The target was a bacterial guanylate kinase.

Target sequence: MSKKGLLIVISGPSGAGKGTICKALMKEQQFWLSVSATTREPREKEVEGKSYYFLTVDEFKSKISEDGFLEYAEVYGNYYGTPKKSVCEKIDNGENVILEIDIQGALKVKENYPEGVFIFILPPSMEELKKRIIGRGSETEKSLMTRFKSAYKEINYVSKYNYAIINDTVENAVTKINSIIVAEKCRVDRIKDNIIDSKEGKIHEQFYD

Starting antibody Fv, numbered sequentially along each chain: VH: EVQLVESGGGLIQPGGSLRLSCVVSGFDFDMHGLSWIRQAPGKGLEWVSVIYNERNTNYADSVKGRFTISRDSSQNTLYLQMNSLRAEDTAVYYCARDSRTSVAWGQGTLVTVSS VL: DIQMTQSPSPLSASVGDRVTITCQASQDISKLLNWYQQKPGKAPKLLIHDSKILQAGVPSRFSGSGSGTDFTFTISSLQPEDIATYYCQQNKTSPRTFGGGTKVEIK

Predicted starting complex, target first:
């Protein structure tokens, strides 16, 4: 059996810093960041096939009908989803794939791909989360309170993940994620075909040297 | 870079059949819909057909029942099978990648239907 | 099917003129409208998507606006190289129909 890459799902409440962590990981490791699909219009400087696959609604619905997403959702009138085929091809080729998605998407992926590595990003405190939500831009007091309540509820999903990481600094969070990846690659159930002859249960001869 | 290259055009008599091919590169073949668009000499652009997957295709009314769109992902190739050709099907046929943002076109292949 | 009505057709203008082309959809297409430029013997080239967003490398004299059913394409100062036929296309639903085209000429 060929070596497979890891599917690494990074999720957490709004304002926890998932995007910043994922960007930093891409600088320090050879990961493939999953390119999501969306029906929304691109923003300035977003590039087709790199930032997102920018699909028409018809294209998106067609992929839904063929079970072409690991997960998808409608958010503020636009669809977002994780294309299944490109993720699976990268993993089968031995590449590690990072999925940066929301909690609902992560739980759906866990249902469909339980062998993934599910990492929940926590803010260092609720005070820091409030600062990060406020700093995103001008919003009404009512809108901010709604977002705080949503973020607080979202933290309760941490028990459904494999790992939790407090984002005290981006550097520390990245170090912990890299350590998790190293440990996961050492699991016997992930490496046994490389060590053990599949038909006889014997250690491969190359280990007698 | 995205490239689409059409072939298979030519001269055919009314009632005949022809198969167009479009070889694509530079993008994920299965991620986007693929279309055929035609332009009769001196006329405007006419959308002809689209394929999103093997079970999700659509056709202009003018070609329904006569044209069949298909694709081969292993060859990165889009096809248009054209049957029961008519003089009004004379056009340059373009293949194009559907996209919200970046519609790419081939250079076209000429189909002439004349007795 | 969504019908696209484009005007004027044709259009003559002088170098430096502001040129305006309109496109009307038979039903609401939100902002899902493309504008193409086609020069003789060439494939159409996408200039604008989503009503107003310029493709990379498209000169800033080209612009678009509109939403719903009424859309406008503008060349702020016509240049000799802008001689072409311009098409709108709705990008909301299949079939992705085109306007009839506007041939722009220098007088």
């Amino acid at each position: 059996m060929s070596k497979k890459g890891l599917l690494i799902v990074i999720s957490g409440p709004s304002g926890a810093g998932k995007g910043t962590i994922c960007k930093a990981l891409m600088k320090e490791q050879q990961f493939w960041l999953s390119v999501s699909a969306t029906t929304r219009e691109p923003r300035e400087k977003e590039v087709e096939g790199k930032s997102y696959y920018f699909l028409t609604v018809d294209e998106f619905k067609s992929k839904i009908s063929e079970d072409g997403f690991l997960e998808y959702a409608e958010v503020y009138g636009n669809y977002y989803g994780t294309p299944k085929k490109s993720v699976c091809e990268k993993i089968d080729n031995g590449e590690n794939v990072i999925l940066e998605i929301d909690i609902q998407g992560a739980l759906k992926v866990k249902e469909n791909y339980p062998e993934g590595v599910f990492i929940f990003i926590l803010p260092p405190s609720m005070e820091e989360l409030k600062k990060r939500i406020i700093g995103r831009g001008s919003e009404t007091e009512k809108s901010l309170m709604t977002r705080f309540k949503s973020a607080y509820k979202e933290i309760n999903y941490v028990s459904k993940y494999n790992y939790a990481i407090i984002n005290d600094t981006v550097e520390n969070a990245v170090t912990k994620i890299n350590s998790i990846i190293v440990a996961e690659k050492c699991r016997v159930d992930r490496i046994k075909d490389n060590i053990i002859d599949s038909k006889e249960g014997k250690i491969h001869e190359q280990f007698y040297d | 870079e995205v490239q689409l290259v059409e072939s298979g055009g030519g001269l055919i008599q009314p009632g005949g059949s022809l198969r167009l091919s479009c070889v694509v590169s530079g993008f994920d073949f299965d991620m986007h819909g693929l279309s055929w668009i035609r332009q009769a000499p001196g006329k405007g652009l006419e959308w002809v057909s689209v394929i999103y997957n093997e079970r999700n295709t659509n056709y202009a009314d003018s070609v329904k029942g006569r044209f069949t769109i298909s694709r081969d992902s292993s060859q990165n190739t889009l096809y248009l099978q054209m049957n029961s050709l008519r003089a009004e099907d004379t056009a340059v046929y373009y293949c194009a990648r559907d996209s919200r943002t970046s519609v790419a076109w081939g250079q076209g292949t000429l189909v002439t239907v004349s007795s | 099917d969504i019908q696209m009505t484009q005007s004027p057709s044709p259009l003559s203008a002088s170098v430096g003129d502001r040129v305006t082309i309109t496109c009307q959809a038979s039903q609401d297409i939100s902002k899902l409208l493309n504008w193409y430029q086609q020069k003789p013997g060439k494939a159409p080239k996408l200039l604008i998507h989503d009503s107003k967003i310029l493709q990379a490398g498209v000169p800033s004299r080209f612009s678009g606006s509109g939403s719903g059913t009424d859309f406008t394409f503008t060349i702020s100062s016509l240049q000799p190289e802008d001689i072409a036929t311009y098409y709108c296309q709705q990008n909301k639903t299949s079939p992705r129909t085109f306007g009839g085209g506007t041939k722009v000429e220098i007088k």

All structures and effects described here were computed, and none was confirmed by experiment.

The first mutant was heavy Arg97Leu/light Arg96Leu. Heavy Arg97, in CDR-H3, only grazed target Glu48, while light Arg96, in CDR-L3, formed a hydrogen bond to target Thr56 and a salt bridge with Asp58. With these mutations, predicted affinity fell, and the starting design remained the reference. The mutant could not be placed reliably on the target. Leucine can make neither polar interaction, a plausible cost, though either mutation could have been responsible.

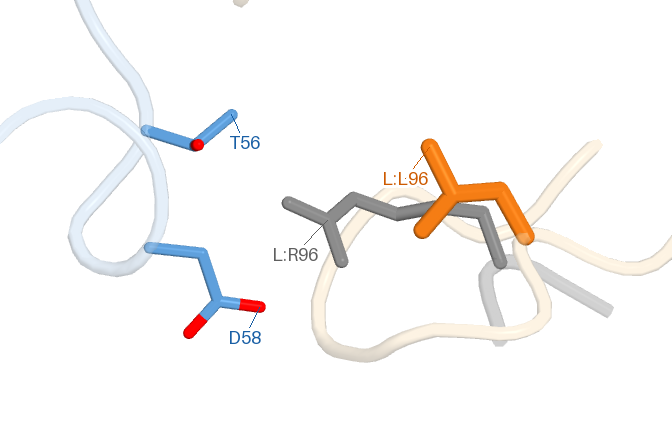
Light Arg96Leu beside target Thr56 and Asp58, with the old side chain in gray, the new one in orange and target residues in blue. Each close-up shows one of several predicted models, with close polar atoms joined by dashes; only those that persist from model to model count as bonds in the text.

Heavy Tyr52His/light Arg96Tyr changed the same light-chain arginine along with a CDR-H2 tyrosine that lay against Glu59 and Ser62 on a target helix. Once both were in the sequence, predicted affinity was lower, and the pair was dropped. Heavy His52 touched target Asp58, Glu59 and Ser62, and light Tyr96 hydrogen-bonded to Asp58. A neutral hydrogen bond may have been a poor substitute for the salt bridge, but the two mutations were not separated.

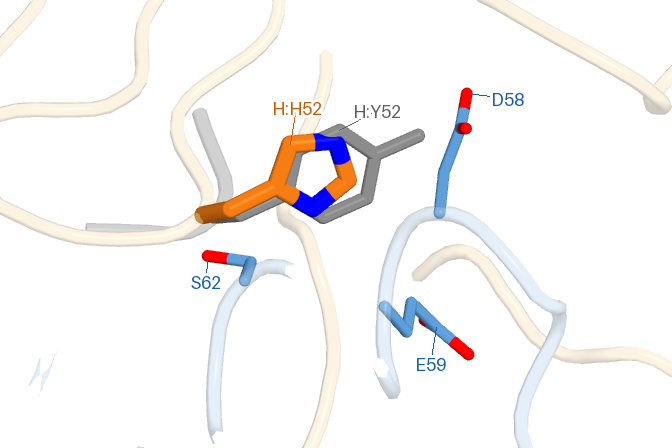
Heavy Tyr52His with target Asp58, Glu59 and Ser62.

Heavy Asp28Pro replaced a CDR-H1 residue that rested against target Tyr53. The predicted outcome was a gain in binding, and this mutant became the reference. Proline kept the Tyr53 contact, while heavy Asn56 lost its hydrogen bond to target Ser62. No new contact explained the gain. A nonpolar ring may suit an aromatic neighbor better than a carboxylate does, and proline may also have stiffened the loop.

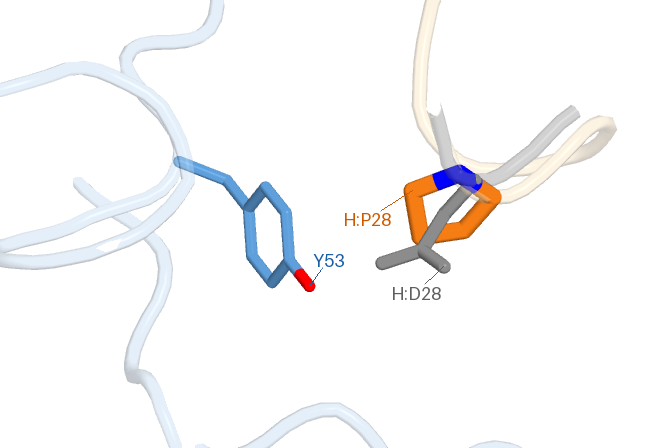
Heavy Asp28Pro next to target Tyr53.

Heavy Pro28Asp/Met31Ile restored the aspartate and changed a CDR-H1 methionine. Pro28 had touched target Tyr53, and Met31 had reached Tyr53, Lys63 and Pro83. In the prediction, this mutant looked like a much worse binder than the reference, and it was set aside. Heavy Asp28 only brushed target Ser86, Ile31 lost target Lys63, and heavy Arg100 lost a salt bridge that it made with target Glu41 in the reference. Poorer coverage of the patch around Tyr53 probably contributed.

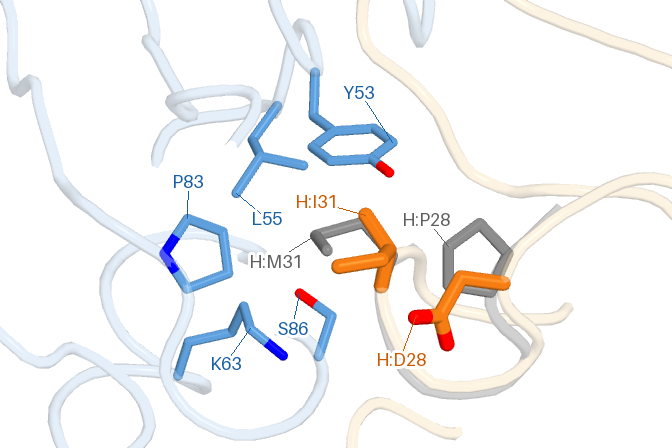
Heavy Pro28Asp/Met31Ile with target Tyr53, Leu55, Lys63, Pro83 and Ser86.

Heavy Met31Glu/Ser102Met altered that methionine again, together with a CDR-H3 serine in marginal contact with target Glu48. All told, the mutant was predicted to bind far more weakly, and it was not kept. No dependable bound structure emerged. Burying a carboxylate against target Tyr53 and Pro83 would likely be costly, although added bulk at heavy position 102 could also have interfered.

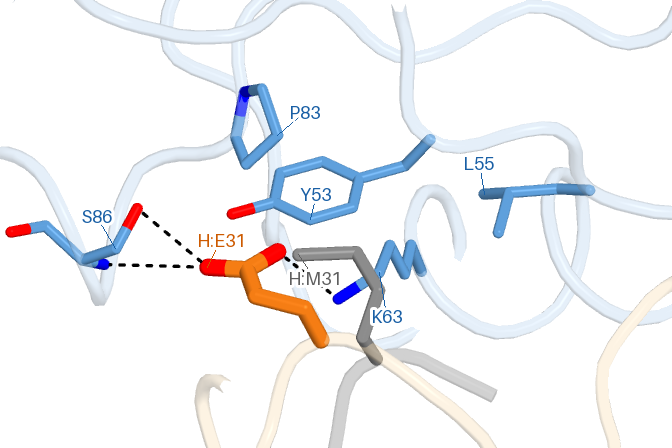
Heavy Met31Glu amid target Tyr53, Leu55, Lys63, Pro83 and Ser86.

Heavy His32Tyr changed a CDR-H1 residue that hydrogen-bonded to both target Glu48 and Glu59 and leaned on Leu55. With this mutation, computed affinity dropped, so the reference stood. Tyrosine kept the bond to Glu48 and lay against Glu48, Tyr53 and Leu55, but no longer bonded to Glu59. Losing that partner for Glu59 may have outweighed the extra packing and the new hydrogen bonds from CDR-H2 to target Ser62 and Glu66.

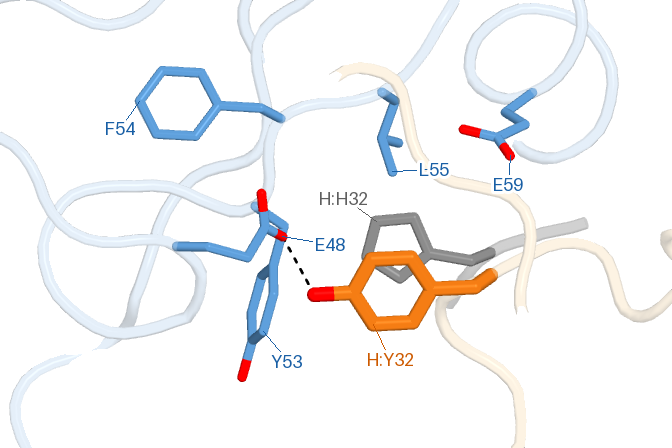
Heavy His32Tyr with target Glu48, Tyr53, Leu55 and Glu59.

Heavy Met31Ile was then made alone, at the residue spanning target Tyr53, Lys63 and Pro83. With isoleucine in the sequence, affinity was expected to be lower, and methionine was retained. Ile31 held Tyr53 and Pro83 but again missed Lys63, suggesting that a shorter, branched side chain could not span the site. The predicted loss was smaller than when heavy Pro28Asp accompanied it, which supported the value of the proline.

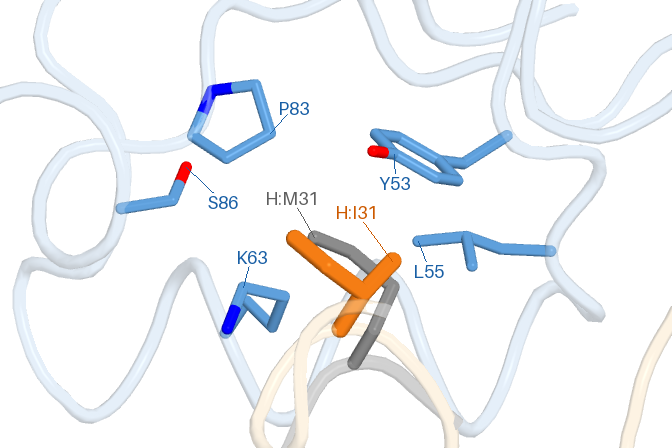
Heavy Met31Ile near target Tyr53, Lys63 and Pro83.

Heavy His32Arg replaced the histidine that bridged target Glu48 and Glu59. The modelled result was a large loss of binding, and the reference was unchanged. The complex was too uncertain for contacts to be read. Although a positive charge might seem suited to two glutamates, arginine was perhaps too long for the space that the ring had occupied beside target Leu55.

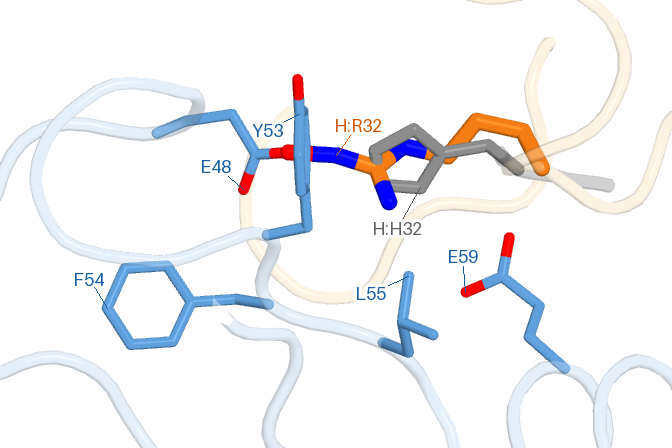
Heavy His32Arg with target Glu48, Leu55 and Glu59.

Next came heavy Gly33Lys/light Ile53Val. The CDR-H1 glycine hydrogen-bonded through its backbone to target Glu59, and the CDR-L2 isoleucine made only slight contact with target Glu41. This mutant was predicted to be a far poorer binder than the reference and was discarded. It had no reliable binding mode. A lysine could have crowded the close backbone approach to Glu59, but neither mutation was tested alone.

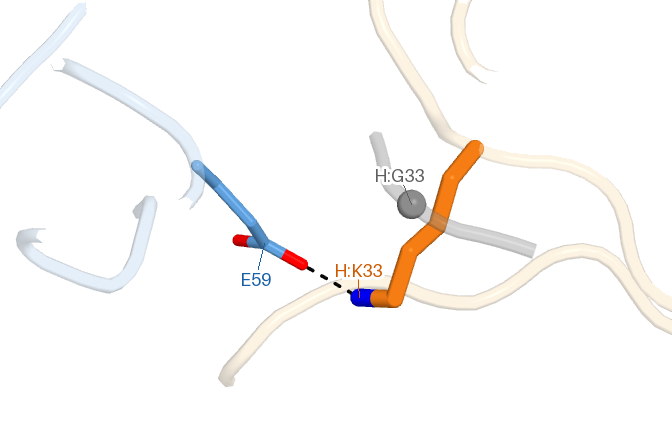
Heavy Gly33Lys beside target Glu59.

Heavy Arg97His/Arg100Lys changed two CDR-H3 arginines. Arg97 lightly touched target Glu48, whereas Arg100 formed the salt bridge with target Glu41, hydrogen-bonded to the backbones of Thr39 and Phe54, and lay along Phe54 and Leu55. Overall, the mutant bound more weakly in the prediction and was not carried forward. Heavy His97 had no consistent contact. Lys100 bonded to the backbones of target Thr39 and Arg40 but lost Glu41 and Phe54, and heavy Ser99 also lost its bond to Phe54. Charge alone apparently could not replace the broad, flat guanidinium group, though His97 may have shared the blame.

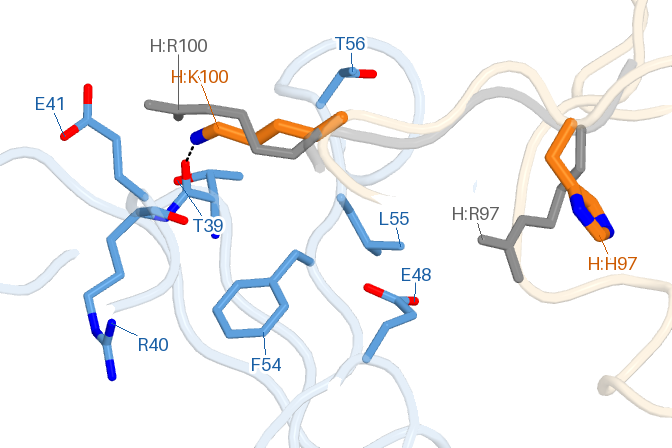
Heavy Arg97His/Arg100Lys with target Thr39, Arg40, Glu41, Glu48 and Phe54.

Heavy Arg100Ser/light Asn91Gly changed the same well-connected arginine and a CDR-L3 residue that just reached target Thr56. With this pair, predicted affinity declined, and the reference was kept. Both new residues only skimmed Thr56. Light Ser30 and Leu32 picked up contacts with target Glu41, but these probably did not make up for the arginine's network. The glycine's share was unknown.

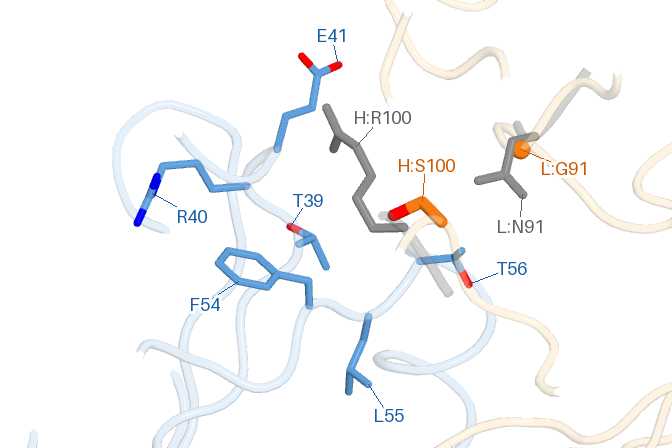
Heavy Arg100Ser/light Asn91Gly with target Thr39, Glu41, Phe54, Leu55 and Thr56.

Heavy Asp30Ser/Asp98Phe removed two acids. Asp30, in CDR-H1, made a salt bridge with target Lys85 and a backbone hydrogen bond to Lys63, while Asp98, in CDR-H3, scarcely met target Glu59. Once both were replaced, computed affinity was much lower, and both aspartates stayed. The model found no convincing placement for this mutant. The missing salt bridge, the bulky phenylalanine or both could have been the cause.

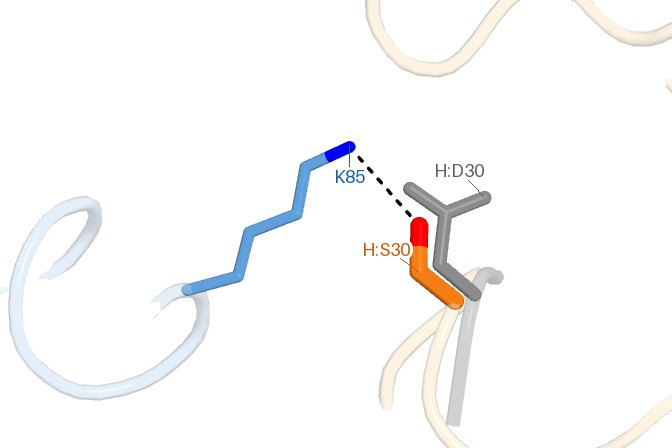
Heavy Asp30Ser near target Lys85.

Heavy Tyr52Trp enlarged the ring that in the reference covered target Asp58, Glu59 and Ser62. The predicted outcome was a steep loss of binding, so tyrosine remained. Tryptophan lost Asp58, and in CDR-H3 the heavy Ser99 bond to target Phe54 and the heavy Arg100 salt bridge with target Glu41 both disappeared. The larger ring may have shifted the antibody on the helix enough to loosen distant contacts.

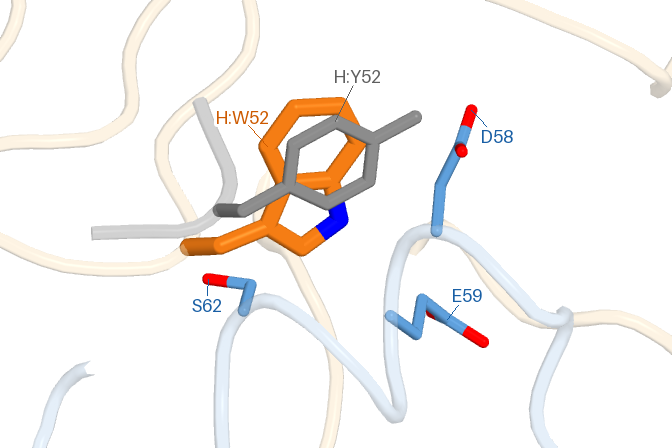
Heavy Tyr52Trp against target Asp58, Glu59 and Ser62.

Heavy His32Tyr/Ser99Gly combined a change at the histidine linking target Glu48 and Glu59 with one at the CDR-H3 serine bonded to the target Phe54 backbone. This mutant looked like a better binder in the prediction and became the reference. Heavy Tyr32 again bonded to Glu48 and not Glu59, but the Gly99 backbone now supplied a hydrogen bond to Glu59. Since His32Tyr alone had been unfavorable, the glycine made the difference in this background, perhaps by making room for the ring and giving Glu59 a new partner. The gain came despite heavy Asp98 sitting near the like-charged Glu59. Ser99Gly was not tested alone.

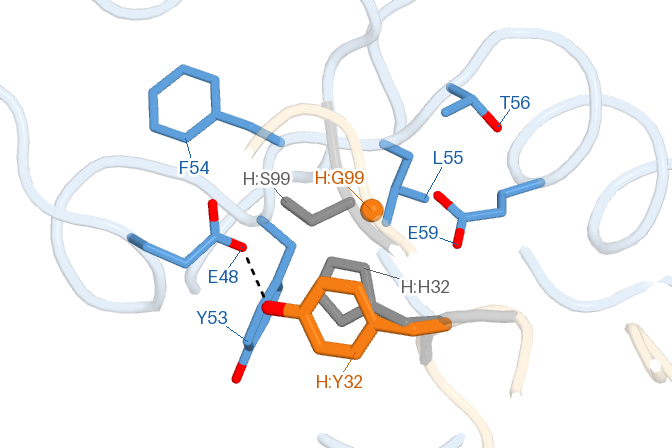
Heavy His32Tyr/Ser99Gly with target Glu48, Phe54, Leu55 and Glu59.

The best design overall carried heavy Asp28Pro/His32Tyr/Ser99Gly and an unchanged light chain. It was predicted to bind far better than the starting design, with moderate confidence in the interface.

Final sequence: VH: EVQLVESGGGLIQPGGSLRLSCVVSGFPFDMYGLSWIRQAPGKGLEWVSVIYNERNTNYADSVKGRFTISRDSSQNTLYLQMNSLRAEDTAVYYCARDGRTSVAWGQGTLVTVSS VL: DIQMTQSPSPLSASVGDRVTITCQASQDISKLLNWYQQKPGKAPKLLIHDSKILQAGVPSRFSGSGSGTDFTFTISSLQPEDIATYYCQQNKTSPRTFGGGTKVEIK

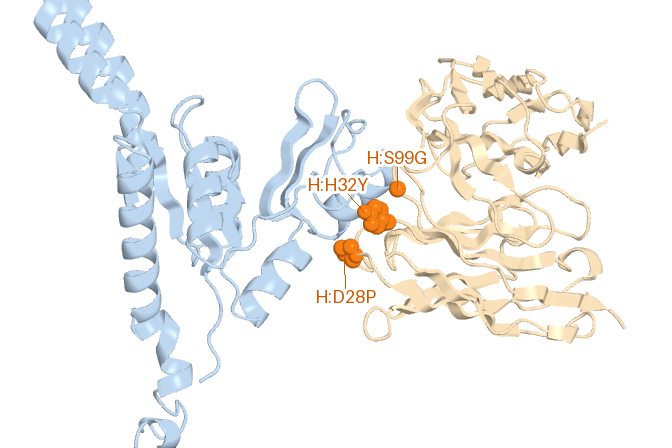
The whole final complex, with the target in pale blue, the antibody in pale orange and the side chains that differ from the start as orange spheres.

The predictions favored an interface carried mainly by the heavy chain. The target patch around Tyr53, Leu55 and Pro83 suited proline at heavy 28 and a long, flexible methionine at heavy 31, with heavy Asp30 pairing with target Lys85 nearby. Target Glu48 and Glu59 both appeared to need hydrogen-bond donors, best supplied by heavy Tyr32 together with the backbones of heavy Gly33 and Gly99. The target helix suited heavy Tyr52, with heavy Asn53 bonding to target Ser62, and the loops bearing target Thr39, Glu41 and Phe54 suited arginine at heavy 100. In the light chain, Lys31 paired with target Glu41, and Thr93 and Ser94 bonded to target Asp58. Light Arg96 was no longer among the final contacts, although both double mutants that replaced it had fared worse.

The predictions argued against isoleucine at heavy 31, arginine at heavy 32, tryptophan at heavy 52, and tyrosine at heavy 32 without glycine at 99. Less firmly, because these were tested only in pairs, they disfavored an acid at heavy 31, a long side chain at heavy 33, and replacing heavy Asp30 or Arg100.